Reading a nanobody against a tail assembly chaperone

The surface covered here is mostly helical, and small. Alanines and a few valines, threonines and leucines form shallow, greasy ground, acidic side chains line one side, and a short loop with a proline closes the other. The target is a tail assembly chaperone, a kind of protein that helps phages build their tails; the sequence shown may be only one domain of it. The binder is a nanobody, numbered sequentially along the chain. Everything below is computed: the structures are models, and the outcomes are predictions rather than laboratory measurements.

Target sequence: MPYVIRNADGEIAGLFEQPQDGRAEEFLPDDAAEVVAFVNPPISAAYTIGKSTPWRRMSDDEVADVDAAMQAAPLKQRRLYEAASYIGTEDELFDTLKAVLSTVLSPGRADELLAPEE
Starting nanobody: QVQLVESGGGLVQAGGSLRLSCAVSGRITSNIDVGWFRQAPGKEREFVATISWSGGSTLYADSVKGRFTISRDTAKNMVFLQMNSLKIEDTALYYCAVDYNLWGISPEDESGYVYWGQGTQVTVSS

Predicted starting complex, target first:
Amino acid sequence: MPYVIRNADGEIAGLFEQPQDGRAEEFLPDDAAEVVAFVNPPISAAYTIGKSTPWRRMSDDEVADVDAAMQAAPLKQRRLYEAASYIGTEDELFDTLKAVLSTVLSPGRADELLAPEE
Amino acid sequence: QVQLVESGGGLVQAGGSLRLSCAVSGRITSNIDVGWFRQAPGKEREFVATISWSGGSTLYADSVKGRFTISRDTAKNMVFLQMNSLKIEDTALYYCAVDYNLWGISPEDESGYVYWGQGTQVTVSS
């Protein structure tokens, strides 16, 4: 049952089991959304990835299967993919590519191939 | 890749039966459909039947309904086409093919199928 301290922006910056005079006197229950979010921070933020990056990460065998699946796409979808230079996590194209990779390969492999660039 | 090898074709009299087999190997996922298509000399390739790998759902061309049965054995990676009451018009090269089911393309539409076998010949004589 934590007592919390907040930073200047009003976000939780620390959790304590006992009140900390002048620092952490506000009590929030363990299941409060802000407490859960602090203990379990988001794993990933929005990002973009180069269109060539998933292909460079694939083995030759994976490339063949993914390409075959994408060549079956309707013309409009092929043209939209061809026109893009980058794929952002908030774009429908990202969701489409993730679905293709998950179906053709596996969900876990799709996450690896679409991981952020460093 | 997915590899497909058809077998079981041959010469049979009208009214007879044949069972075609399609051995599927390579990267097989649960979302695929495996279909049979056929092509008679001088004609376009046409849909015959398809089966979903995971659910076993089937679809048949009208010309073969009630005479042909598609089935699969996921443990052996095989798809079968039991062809009964064969007609002269069933003479064709029979292909099996794989579709990933990604783009909402009808299972009857060959453009959705990404891997194809070499075909097995079925000849029905009078």
């Amino acid at each position: 049952m934590p007592y919390v301290i907040r930073n200047a922006d009003g976000e939780i910056a620390g959790l304590f089991e006992q009140p900390q005079d002048g620092r952490a006197e506000e009590f929030l229950p363990d299941d409060a959304a802000e407490v859960v979010a602090f203990v379990n921070p988001p794993i990933s933020a929005a990002y973009t990835i180069g269109k060539s990056t998933p292909w460079r990460r694939m083995s030759d065998d994976e490339v063949a299967d993914v390409d075959a699946a994408m060549q079956a796409a309707p013309l409009k979808q092929r043209r939209l993919y061809e026109a893009a230079s980058y794929i952002g996590t908030e774009d429908e194209l990202f969701d489409t590519l993730k679905a293709v990779l998950s179906t053709v390969l596996s969900p876990g492999r799709a996450d690896e191939l679409l991981a952020p660039e460093e | 890749q997915v590899q497909l090898v058809e077998s079981g074709g041959g010469l049979v009299q009208a009214g007879g039966s044949l069972r075609l087999s399609c051995a599927v190997s390579g990267r097989i996922t649960s979302n695929i459909d495996v279909g049979w298509f056929r092509q008679a000399p001088g004609k376009e390739r046409e849909f015959v039947a398809t089966i979903s790998w995971s659910g076993g759902s089937t679809l048949y061309a009208d010309s073969v309904k009630g005479r042909f049965t598609i089935s699969r054995d996921t443990a052996k990676n095989m798809v079968f086409l039991q062809m009964n009451s064969l007609k002269i018009e069933d003479t064709a090269l029979y292909y099996c093919a794989v579709d990933y089911n990604l783009w909402g393309i009808s299972p009857e539409d060959e453009s959705g199928y990404v891997y194809w076998g070499q075909g097995t010949q079925v000849t029905v004589s009078s």

In the starting model, the binder's first and third loops do most of the work. From the first loop, R27 forms a salt bridge with target D65 and lies against L105, the T29 side chain hydrogen-bonds to the backbone of T103, and N31 rests on T103. From the third loop, Y100 covers A69 and V104, L102 covers V100 and T103, and V114 sits on A68. W103 spreads over A72, A73, P74, Q77, T96 and V100, and its side chain hydrogen-bonds to the backbone of A69. Y115 touches A68 and hydrogen-bonds to D65. Q1, in the framework, lies on A64 and reaches D65 through its own backbone. This is the first baseline.

The first design carries N31Q/S111N. If the binder takes on this pair, its engagement with the target will likely be preserved, so the baseline stands. Q31 still rests on target T103, and residue 111 still only grazes A72. Both swaps keep a polar amide or similar small polar group in place, which probably explains the small effect.

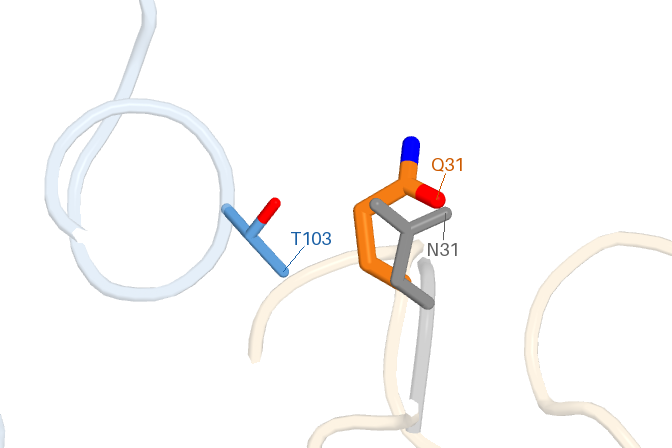
Close-up of N31Q beside target T103, with the old side chain gray, the new one orange and the target's residues blue. Here and below, any dashes link polar atoms that lie close in one sampled model; the discussion ignores those that don't recur across predictions.

Next comes Y100F/Y115V. Flagging this pair: probably looser than the running best, and the baseline is kept. Y100 had covered target A69 and V104, while Y115 had bonded to D65. The model no longer settles on a reliable placement. Both swaps remove a hydroxyl, and valine also loses the ring, so a lost bond to D65 is a plausible cause, but the two effects can't be separated.

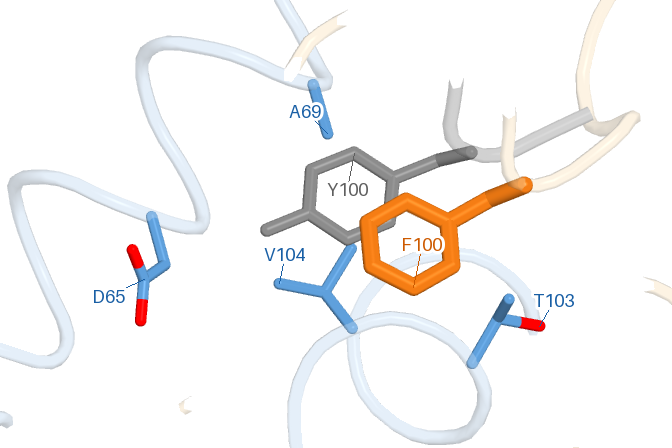
Close-up of Y100F with target D65, A69, T103 and V104.

The next design is I105V/S111G/Y115T. Relative to the running best, it is predicted to weaken the association with the target, and it is set aside. I105 and S111 had only brushed target A72, whereas Y115 held D65 and lay on A68. Again no dependable pose emerges. Threonine keeps a hydroxyl but is much shorter than tyrosine, so it may not replace that contact; the other two swaps may contribute.

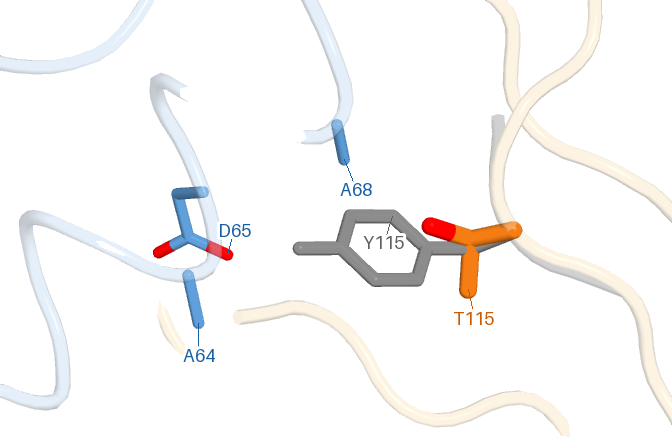
Close-up of Y115T, laid onto the earlier design's pose, with target A64, D65 and A68.

S30G/I105V follows. With both swaps, engagement will likely be preserved, and the baseline does not change. S30 had no steady partner on the target, and neither does G30. I105 had skimmed A72, and V105 loses even that. Little was at stake in either place, which fits the flat result.

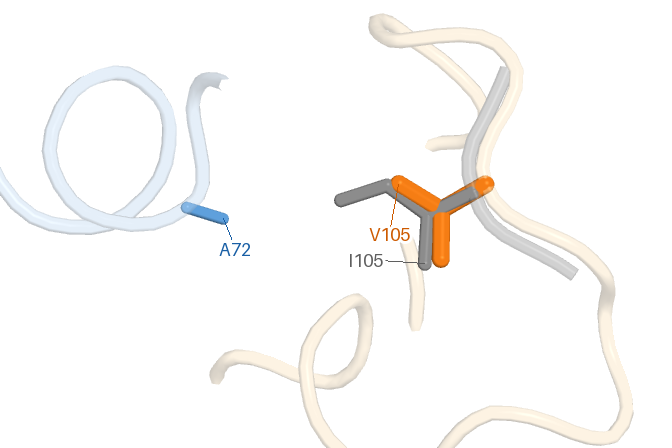
Close-up of I105V near target A72.

I32F/N101V/W103F is another triple. Flagging it: probably looser than the running best, so it is not carried forward. Neither I32 nor N101 had a steady target contact, but W103 had the broadest footprint of all and a bond to the backbone of A69. The modelled placement is now unreliable. Phenylalanine is smaller and can't make tryptophan's hydrogen bond, a likely but unisolated part of the loss.

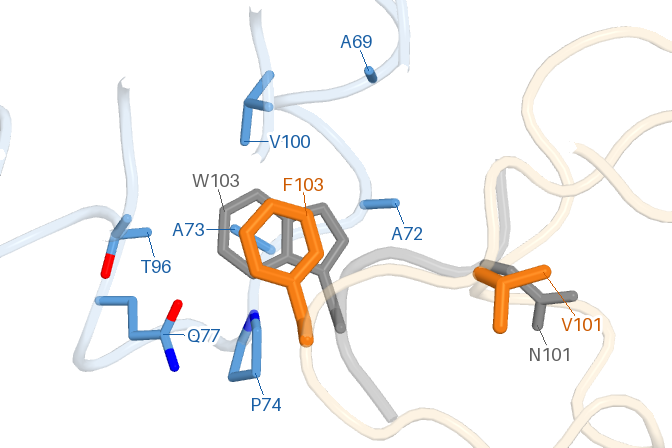
Close-up of W103F and N101V with target A69, A72, A73, P74, Q77, T96 and V100.

Then T29N/L102Y/Y115F. Relative to the running best, this design is predicted to weaken the association greatly, and the baseline remains. Three working contacts change together: T29's bond to the T103 backbone, L102's packing on V100 and T103, and Y115's bond to D65. None can be placed with confidence afterwards. Phenylalanine lacks the hydroxyl that could bond to D65, but the blame can't be divided among the three.

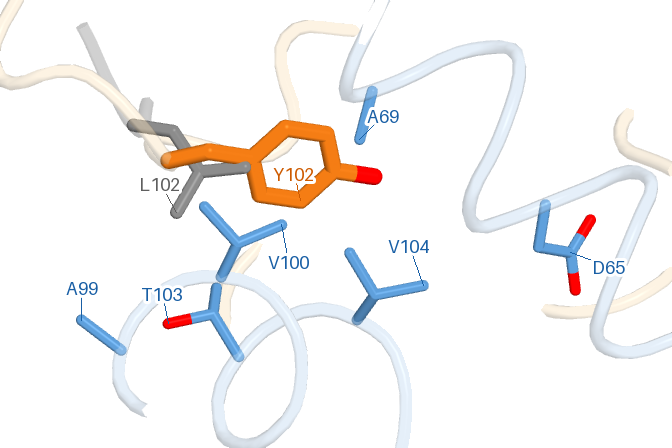
Close-up of L102Y with target D65, A69, A99, V100, T103 and V104.

In N31T/L102Q, the first and third loops change together. Engagement will likely be impaired, and the baseline is retained. N31 had rested on target T103, and L102 on V100 and T103; the model now gives neither a trustworthy position. Putting a polar glutamine where leucine met greasy ground is a reasonable suspect, though N31T came with it.

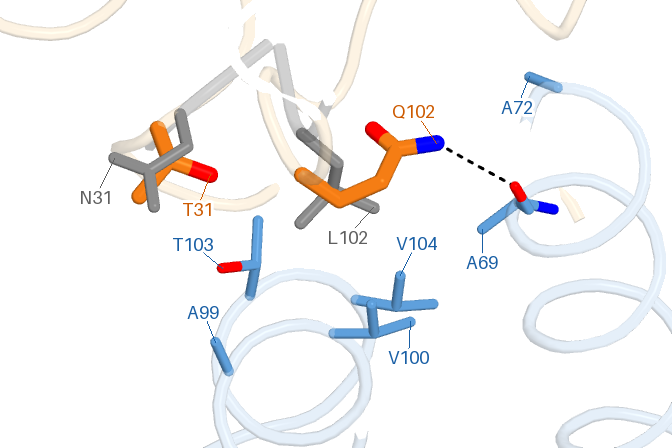
Close-up of L102Q and N31T with target A69, A72, A99, V100, T103 and V104.

S30G/D99R/I105V repeats an earlier pair and adds a charge reversal. Flagging it: probably tighter than the running best, and it becomes the new baseline. The pose shifts. G30 and target V104 now bond backbone to backbone, as do N31 and T103; the T29 side chain bonds to the backbone of V104 instead of T103; V105 lies on P74; and R27 trades L105 for D61. W103 loses its bond to A69. Since the pair without D99R was neutral, the arginine appears to matter in this setting. It makes no steady contact, so a general attraction to the acidic surface is only a guess.

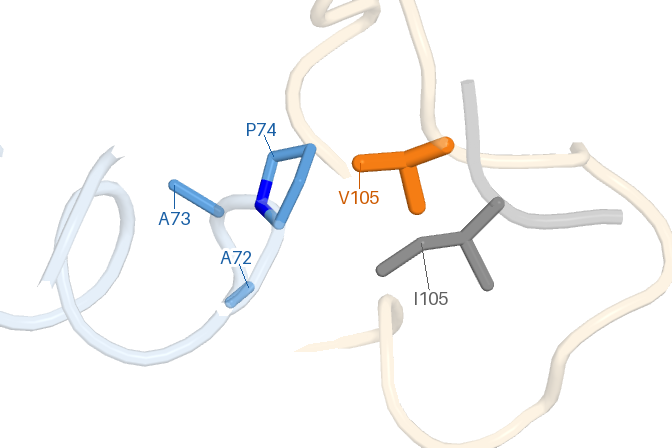
Close-up of I105V with target A72, A73 and P74.

On that baseline comes N31Q/N101Q. Relative to the running best, it is predicted to strengthen the association with the target, and both swaps are carried forward. Yet the listed contacts hardly move: residue 31 keeps its backbone bond to target T103, and residue 101 still just skims T103. The contacts do not explain the gain, nor show which swap brings it.

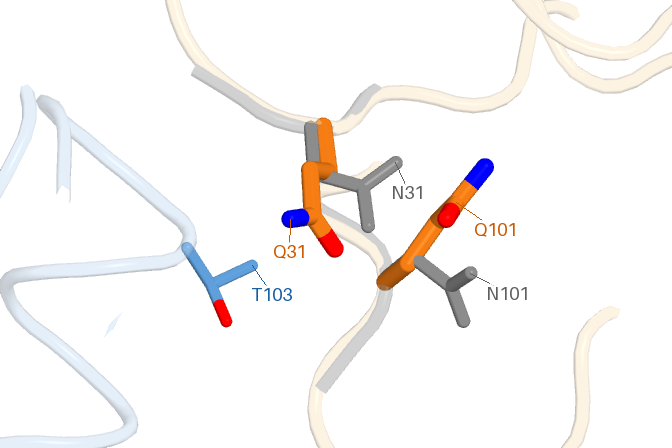
Close-up of N31Q and N101Q beside target T103.

Q101L stands alone. With it, engagement will likely be impaired, so Q101 stays. L101 grazes target T103 much as Q101 did, but its neighbours change: Q31 loses its backbone bond to T103, and L102 leaves A69 and A73. R27 regains L105, and T29 returns to the T103 backbone. Replacing a polar side chain with a greasy one may disturb how the loops settle.

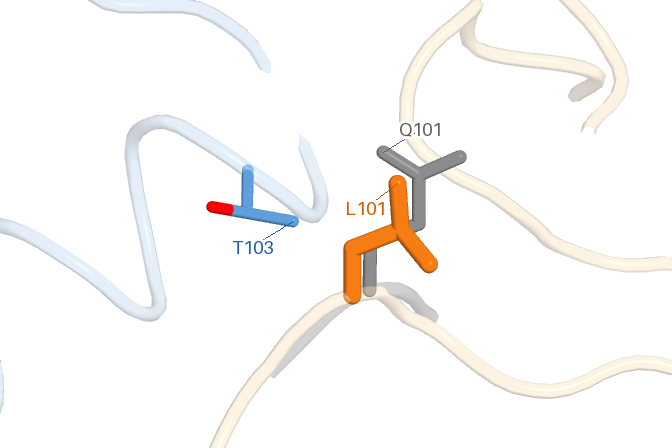
Close-up of Q101L beside target T103.

W103L is also a single swap. Flagging it: probably tighter than the running best, and L103 joins the baseline. In the shifted pose W103 had only lightly touched target P74 and Q77, and L103 does the same. With the tryptophan's broad contacts already gone, its bulk may have been of little use there, though the contacts themselves do not account for the gain.

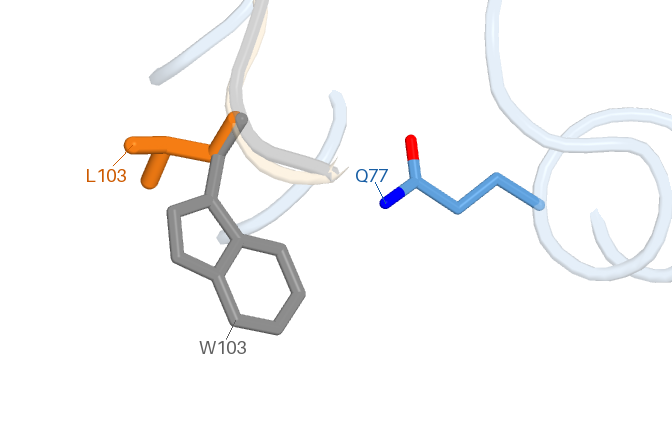
Close-up of W103L beside target Q77.

T29I/G30S/V105D comes next. Relative to the running best, it is predicted to weaken the association greatly, and the baseline holds. T29 had bonded to the backbone of target V104, G30 had sat lightly near T103, V104 and L105, and V105 had lain on P74. No placement is now reliable. Isoleucine can't make threonine's hydrogen bond, and aspartate puts charge where valine met proline; either could hurt.

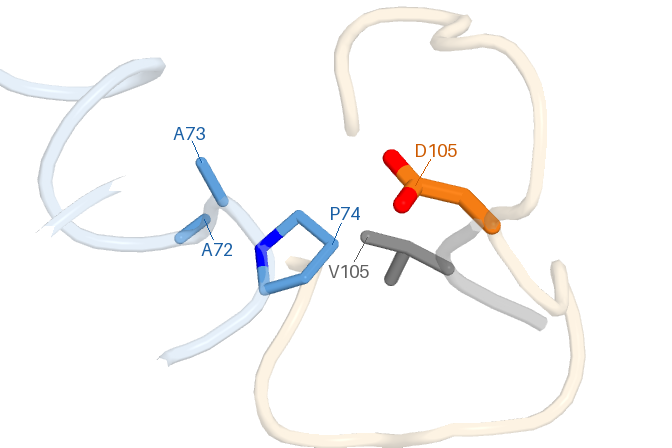
Close-up of V105D, laid onto the earlier design's pose, with target A72, A73 and P74.

R27K/Y100F/Y115D alters three contact residues. Engagement will likely be severely impaired, and none of it is kept. R27 had paired with target D65, Y100 had covered A69 and V104, and Y115 had bonded to D65. The pose is no longer dependable. Lysine keeps the positive charge, but aspartate sets a negative one near D65, where repulsion is likely.

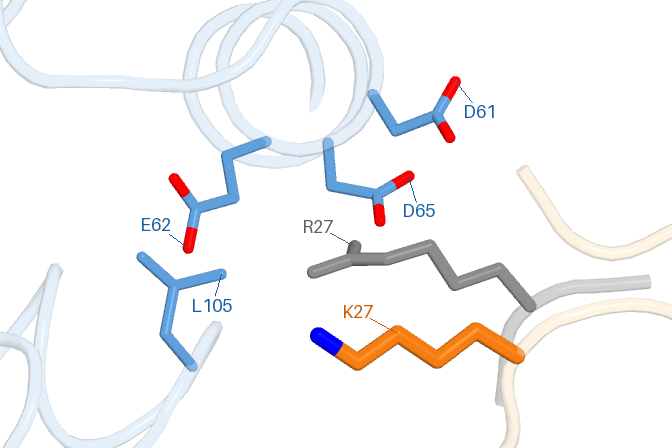
Close-up of R27K, laid onto the earlier design's pose, with target D61, E62, D65 and L105.

Y100R tests one position by itself. Flagging it: probably much looser than the running best, so Y100 stays. The tyrosine had covered target A69 and V104, and the arginine finds no convincing position. Despite acidic residues nearby, a charged, non-aromatic side chain seems a poor substitute on this greasy patch.

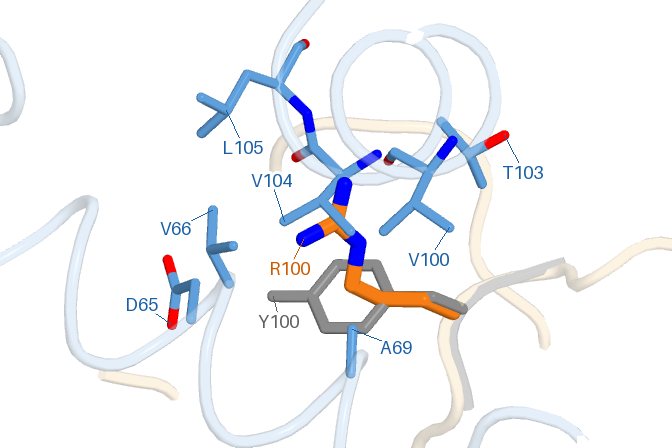
Close-up of Y100R, laid onto the earlier design's pose, with target D65, V66, A69, V100, T103, V104 and L105.

L102V shortens a single side chain. Relative to the running best, it is predicted to weaken the association greatly, and L102 stays. Leucine had reached target A69, A73, V100 and T103; valine keeps only T103. The smaller side chain probably fills too little of the surface.

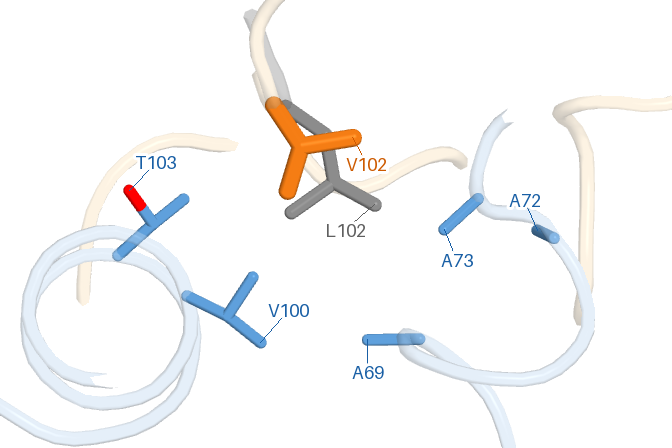
Close-up of L102V with target A69, A72, A73, V100 and T103.

The best design is therefore the baseline carrying S30G, N31Q, D99R, N101Q, W103L and I105V, predicted to bind far better than the start.

Final nanobody: QVQLVESGGGLVQAGGSLRLSCAVSGRITGQIDVGWFRQAPGKEREFVATISWSGGSTLYADSVKGRFTISRDTAKNMVFLQMNSLKIEDTALYYCAVRYQLLGVSPEDESGYVYWGQGTQVTVSS

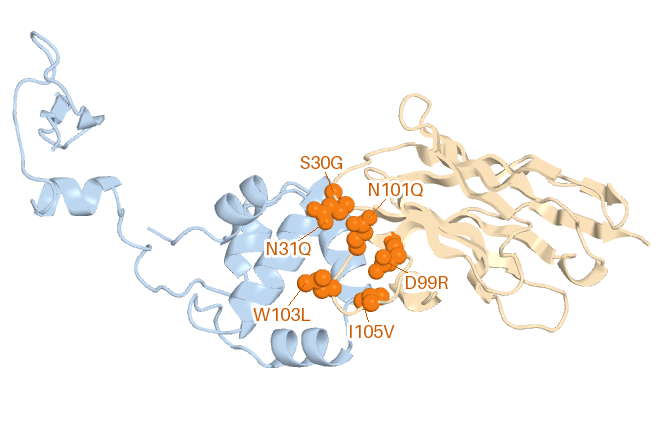
The whole final complex, target pale blue and binder pale orange, with the side chains that differ from the start as orange spheres.

What does this target want from a binder? The predictions favor a greasy centre with polar and charged edges. L102 is the clearest anchor: valine alone costs a great deal, and designs with tyrosine or glutamine there also fall. Y100 should stay aromatic, since arginine alone fails badly; phenylalanine appears only in losing combinations, so the hydroxyl's value is unsettled. Y115 is best left as tyrosine facing D65, because valine, threonine, phenylalanine and aspartate all sit in weaker designs, though never alone.

In the first loop, the predictions favor R27 opposite D65 and T29 bonding to the target backbone, with the caution that their replacements were tried only in company. Position 31 accepts glutamine. At 101, glutamine is preferred to leucine. Arginine at 99 looks helpful, if unexplained. Position 103 depends on the pose: leucine suits the shifted one, while phenylalanine appeared only in a weaker triple in the original. At 105, a small greasy valine suits P74. Avoid shrinking L102 or putting charge at Y100, and be wary of adding negative charge near D65 or P74.